# Shaping a minibinder against a GIY-YIG domain

The target is a GIY-YIG domain-containing protein from Pseudomonadota, and the sequence used here may be just one domain of it. The site is a helix rich in lysine and arginine, together with the loops on either side.

Target sequence: MNFTKKYKGDLYEFFLDLKRWRKFKTRHNLKWQKLRFGDASHASVPKERGIYAFTVELAPSKLPMHGYILYMGITGDTSSANLYKRYAQYLRQMKNKVGRPRVSMFLENWSDDLFFNFVPLPNPKVDLRKLEDAFLDAVIPPINIKDFSAEITAVRRAAF

The starting design is a helical minibinder of 84 residues: SEELSDKVNDLSWKVVDTLMKINKEIEEKNVSEEIKEEFEELLEEYQEIEDEFFDAKYKELPAIYKKLQKLYKKAKKLLKKINQ

The two are predicted to dock like this:
């Protein structure tokens, strides 16, 4: 049985809080690297701590080129994981459909247009958790389940 | 160690590959509800272990590795049962 096939619907809602979006700042020079998500790109992912984000970037059509940030996270903060192993975990979730319902759903629904964006941040003094919080507060990715303000959380729950 | 983390990652791949073979057999064959329930339990167990691995510290890896080894054995047994 494929559990992810029971989650139907192609409509997704994205929230843009312009004030929060414009407020995002960091002293770190975030040089994002981007790979099409899939088995072929795995070898290009470094075995380092860092921050990452999944984006969907739709093929050109009669519409202007555009994309969305779906989900983000950090790796290697206080754990044994790194970008390479975290990528592998998402690959296994996509292949096996066993991950968290929200994560498995975006991996399955968007697989052809899904990109893994990452920044290696090997310096352990860089506070990845603080960076993650700032990113989440600014972007409010639809797939993340994190403590947002009660106001934002209520809006997101109503939309799903 | 980093080496044990790599072994956990590699074993998790073997488990996923086996679970996917079971899923394919279940989709292609008429298997009993008992077999379907056993497979769903393996999937839940795998998800719990993968959640533990997701942010595991190095000291937690030996226990996670043992859990994956036991799960891998269960998955291989189920696959054999389906193919008998």
């Amino acid at each position: 049985m494929n559990f992810t096939k029971k989650y139907k619907g192609d409509l997704y809602e994205f929230f843009l809080d312009l004030k929060r979006w414009r407020k995002f700042k960091t002293r770190h020079n975030l040089k994002w690297q981007k790979l099409r998500f899939g088995d072929a790109s795995h070898a290009s992912v470094p075995k380092e701590r860092g921050i990452y984000a999944f984006t969907v970037e739709l093929a050109p059509s009669k519409l202007p080129m555009h994309g969305y940030i779906l989900y983000m996270g950090i790796t290697g903060d206080t754990s044994s994981a790194n970008l390479y192993k975290r990528y592998a975990q998402y690959l296994r979730q996509m292949k096996n459909k066993v991950g968290r319902p929200r994560v498995s759903m975006f991996l399955e629904n968007w697989s052809d247009d899904l990109f893994f964006n990452f920044v290696p941040l090997p310096n352990p003094k860089v506070d990845l958790r603080k960076l993650e919080d700032a990113f989440l507060d600014a972007v409010i990715p639809p797939i993340n389940i994190k403590d947002f303000s009660a106001e934002i959380t209520a809006v997101r729950r109503a939309a799903f | 160690s980093e080496e044990l983390s790599d072994k956990v990652n590699d074993l998790s791949w073997k488990v996923v590959d086996t679970l996917m073979k079971i899923n394919k057999e279940i989709e292609e064959k008429n298997v009993s509800e008992e077999i379907k329930e056993e497979f769903e339990e393996l999937l839940e167990e795998y998800q719990e272990i993968e959640d533990e691995f997701f942010d595991a510290k190095y000291k937690e890896l030996p226990a996670i590795y043992k859990k994956l080894q036991k799960l891998y054995k269960k998955a291989k047994k189920l696959l054999k049962k389906i193919n008998q």

All structures here are computed, so every effect on binding is a prediction rather than a measurement.

On the binder's helix 1, E2 and D6 form salt bridges with target K85, while W13 lies against target A88, L91 and R92. That arginine also takes hydrogen bonds from binder N9 and S12 and, on helix 2, a hydrogen bond from Y46 and a salt bridge from E50. The binder loop after helix 2 meets target S80.

Each mutant is made from the best design so far, called the template, and compared with it.

## The salt bridges to target K85 and R92

When E2I is introduced into the template, predicted binding declines. The glutamate's salt bridge with target K85 disappears, and the binder adopts a different pose, with isoleucine against target R129. A hydrophobic side chain seems a poor substitute for an acid facing lysine.

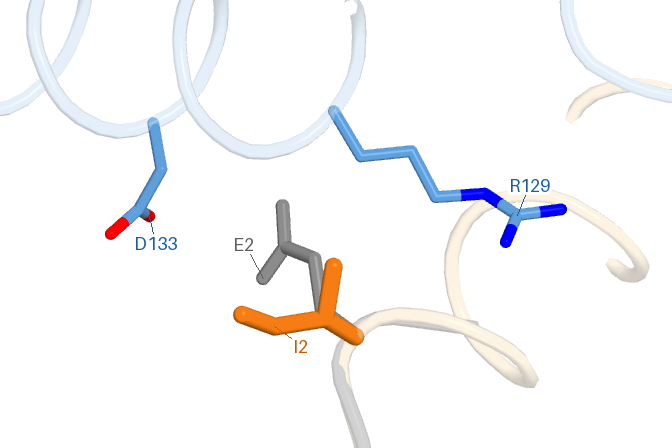
E2I near target R129 and D133, with the old binder laid onto the new pose (old side chain gray, new one orange, target residues blue). The close-ups each come from a single predicted structure, whose polar contacts are dashed; some don't hold up in repeat predictions, and the text doesn't count them.

Given E50N, binding is expected to weaken. Neutral asparagine cannot keep the salt bridge with target R92 and only grazes target Q89 and Q93, while binder S12 loses its hydrogen bond to R92. Binder D51 gains a salt bridge with target R100 and binder K57 settles against target T78, but these apparently do not compensate.

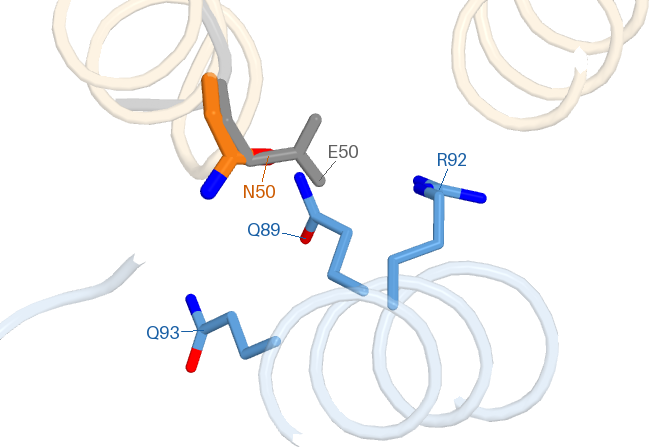
E50N with target Q89, R92 and Q93.

## The loop facing target S80

K57R is predicted to be neutral for binding. Lysine and arginine alike only brush target T78, S79 and S80, so exchanging one positive side chain for another has little to disturb. The template keeps K57.

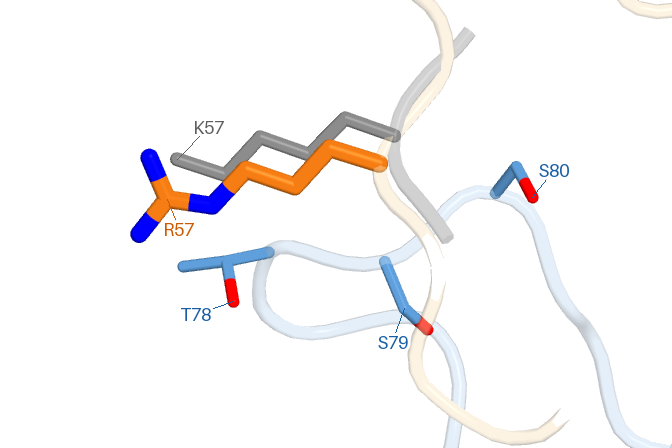
K57R beside target T78, S79 and S80.

The A56R mutant's modeled binding falls far below the template's. The alanine's backbone hydrogen-bonds to target S80, whereas the mutant cannot be placed reliably on the target. A long, positive side chain may be hard to accommodate where the backbones come so close.

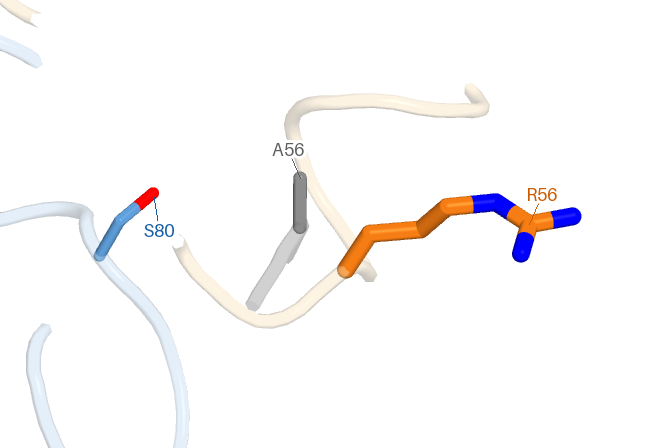
A56R near target S80, with the mutant laid onto the template's pose.

## Around target K85, V98 and S80

With E2D in the template, predicted binding holds steady. The shorter acid hardly reaches target K85, and contacts from binder S12 to target R92 and binder M20 to target N96 lapse. Set beside E2I, this suggests that polarity or negative charge matters more here than the salt bridge itself. E2 stays.

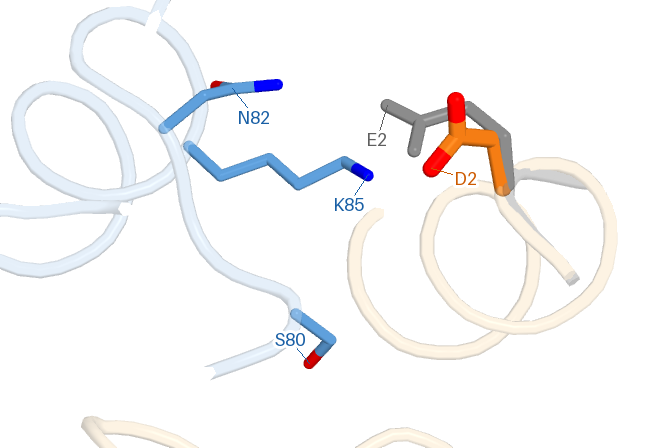
E2D with target S80, N82 and K85.

Given L43F, binding is expected to be essentially unaltered. On helix 2, phenylalanine rests against target V98, which leucine only skimmed, but binder Q47 loses its packing and hydrogen bond with target G99. The gain and loss may cancel, and the mutation is not kept.

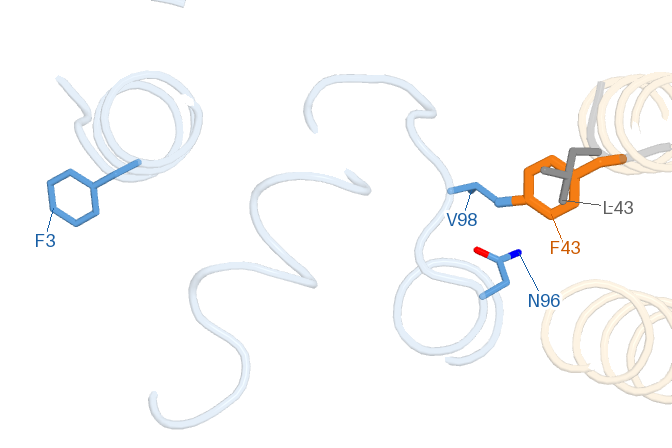
L43F with target F3, N96 and V98.

D6S is predicted to be highly unfavorable for binding. It removes the acid that pairs with target K85, and no dependable pose emerges. Serine is short and uncharged, and the result suggests that this salt bridge matters more than the one from binder E2.

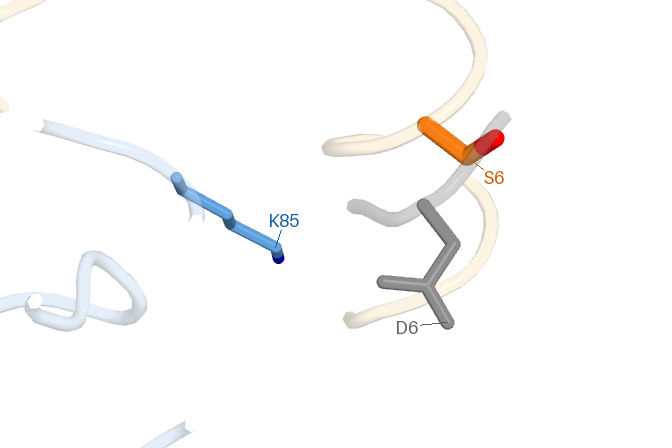
D6S beside target K85.

The Y58N mutant's computed binding parallels the template's. Tyrosine on helix 3 leans on target S80, while the smaller asparagine scarcely meets it. Binder E2 also loses its salt bridge to target K85, S12 its hydrogen bond to target R92, and M20 its packing with target N96. These contacts look dispensable here, though Y58 is retained.

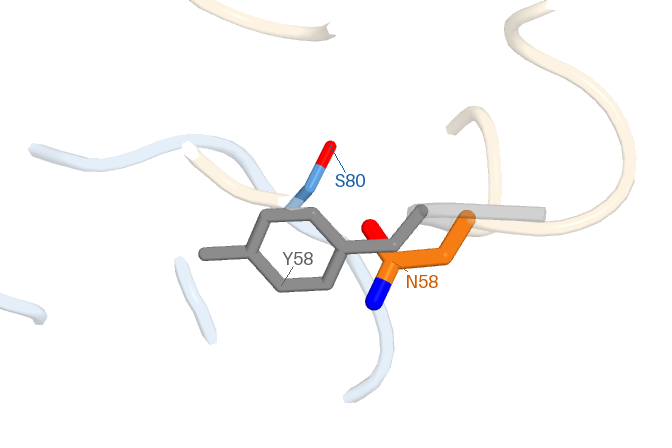
Y58N beside target S80.

When L61K is introduced, predicted binding declines. This helix 3 leucine has only glancing contact with target S80, so the contacts do not explain the drop or the mutant's uncertain placement. Lysine might disturb packing between the binder's own helices.

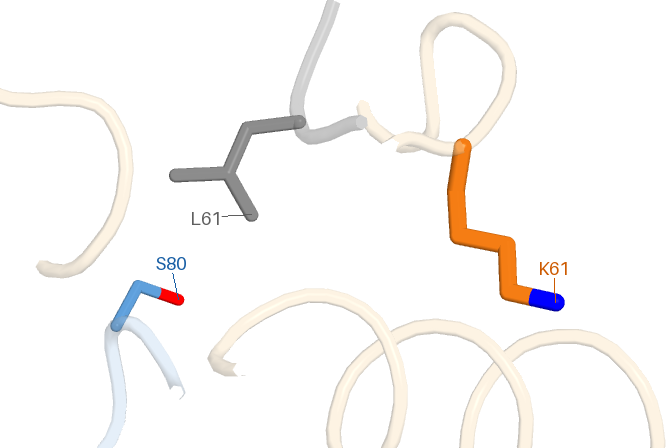
L61K near target S80, with the mutant laid onto the template's pose.

## The target helix from R86 to R92

Given F54S, binding is expected to improve. Phenylalanine on helix 2 lies against target R86 and Y90, with a backbone hydrogen bond to R86; serine instead hydrogen-bonds to target Q89. The backbone of binder E50 also gains a bond to Q89, although binder Q47 loses its packing with target V98 and its bond to target G99. A small polar residue may let helix 2 sit more comfortably against this polar surface. F54S becomes the template.

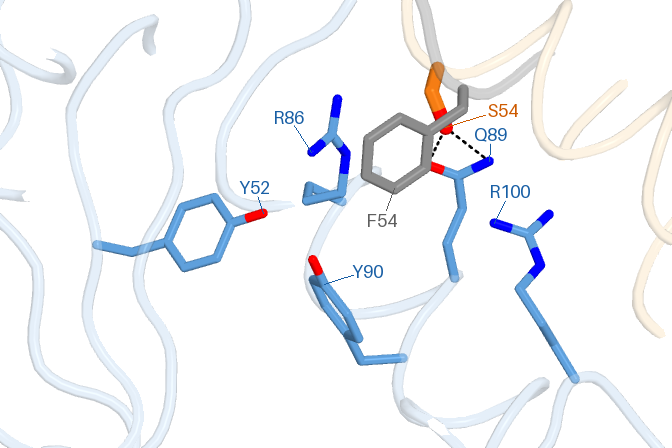
F54S with target R86, Q89, Y90 and R100.

N9D is computed to be strongly unfavorable for binding on this template. Asparagine hydrogen-bonds to target R92, but aspartate forms salt bridges with target R86 and R100 in a different pose. On such a positive surface, an added acid may favor a competing arrangement.

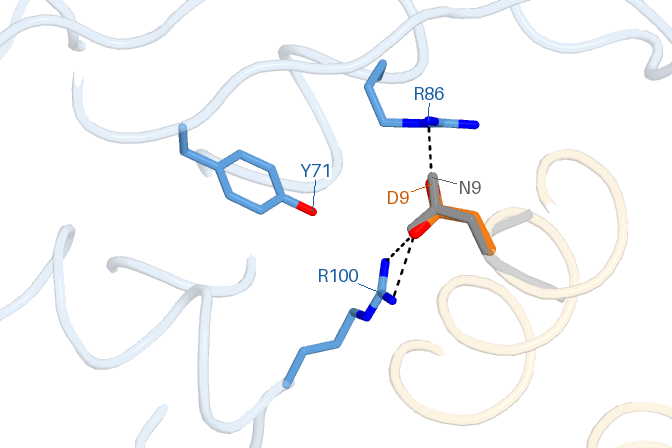
N9D with target Y71, R86 and R100, the old binder laid onto the new pose.

The N9V mutant's predicted binding underperforms the template's by a wide margin. Valine's side chain cannot replace the hydrogen bond to target R92, and the binder finds no convincing placement. Burying a charged group beside a nonpolar one is a plausible cost.

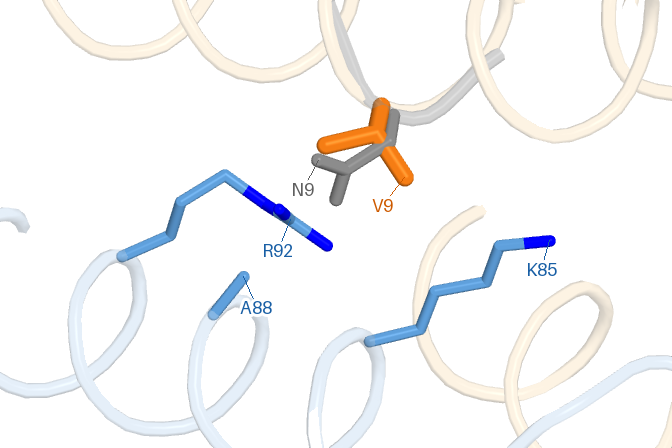
N9V with target K85, A88 and R92.

## The target loop from N96 to R102

When Q47D joins F54S in the template, modeled binding improves. The helix 2 glutamine sits only loosely by target N96, G99 and R100. Aspartate hydrogen-bonds to N96 and the backbone of R100, nestles against target R100 and R102, and forms a salt bridge with R102, to which its own backbone also bonds. Farther away, binder E2 gains a hydrogen bond to target N82. A compact acid appears well matched to this arginine-rich loop, and Q47D/F54S is the new template.

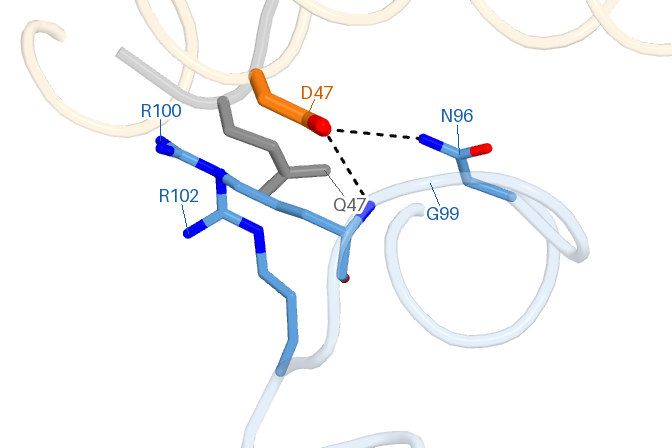
Q47D with target N96, G99, R100 and R102.

## The face formed by target K85, Q89 and R92

Given N9D on this template, expected binding is about the same. Position 9 stays against target K85 and trades its hydrogen bond with target R92 for a salt bridge, while binder F53 loses its packing with target Q89. Only Q47D separates this mutant from the earlier N9D, so D47 may anchor the pose enough to tolerate the extra charge. The template keeps N9.

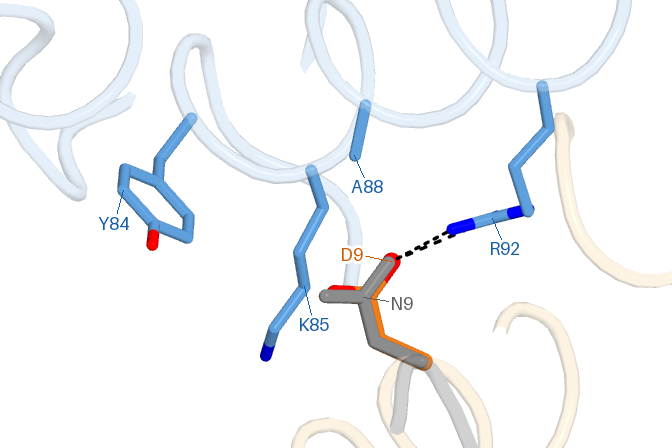
N9D with target Y84, K85, A88 and R92.

N9K is predicted to be very unfavorable for binding. Where asparagine touches target K85 and hydrogen-bonds to target R92, lysine leaves the pose unresolved. Its length and repulsion from those positive neighbors are likely causes.

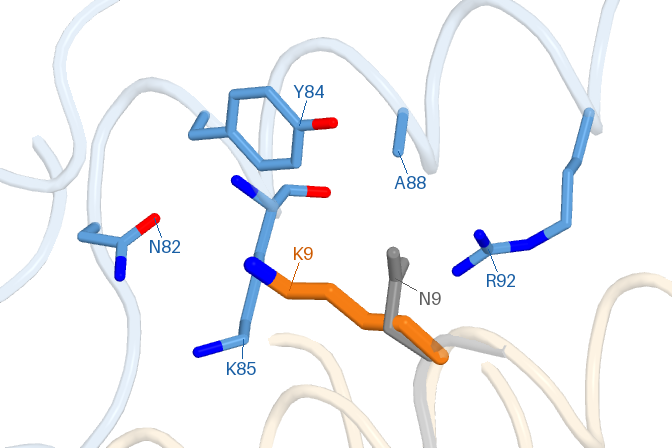
N9K near target K85, A88 and R92, with the mutant laid onto the template's pose.

The F53Q mutant's computed binding trails far behind the template's. The helix 2 phenylalanine rests on target Q89, and with glutamine there is no trustworthy pose. Since N9D on this template loses that contact at little cost, the ring may also support the binder's own structure.

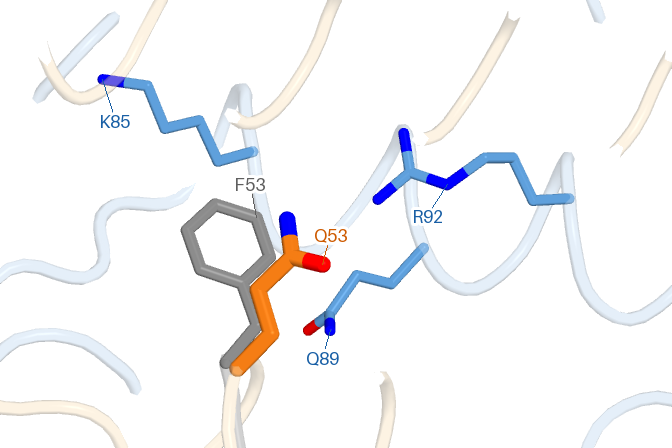
F53Q near target K85, Q89 and R92, with the mutant laid onto the template's pose.

## The whole interface

The best design is Q47D/F54S, predicted to bind far better than the start: SEELSDKVNDLSWKVVDTLMKINKEIEEKNVSEEIKEEFEELLEEYDEIEDEFSDAKYKELPAIYKKLQKLYKKAKKLLKKINQ

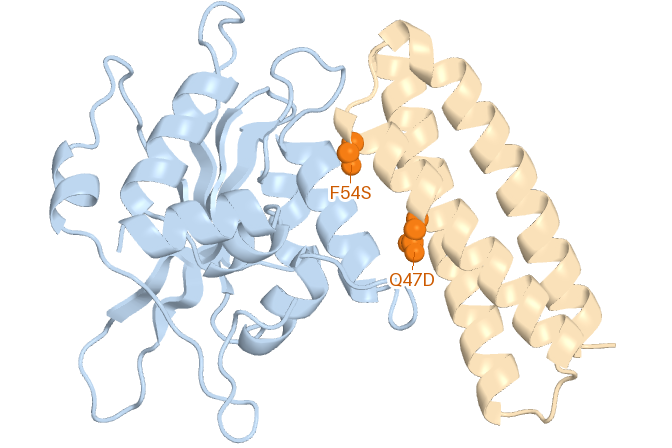
The final complex, with the target pale blue, the binder pale orange and the Q47D/F54S side chains as orange spheres.

The predictions favor acids placed precisely against this positive site: binder D6 by target K85 and K47, E50 by target R92, and D47 by target R102. Binder D51 adds salt bridges to target R100 and R102, and position 2 accepts either acid.

They also favor a small polar serine at binder position 54, bonding to target R86 and Q89, beside an aromatic F53. Binder position 9 suits asparagine facing target R92, with aspartate tolerated once D47 is present. Binder W13 provides hydrophobic packing on the target helix, though no mutant tests it, and small A56 lets the binder's loop meet target S80.

The changes to avoid, by these predictions, are positive side chains at binder positions 9, 56 and 61, hydrophobic ones at 2 and 9, and loss of the acids at 6 and 50 or the ring at 53.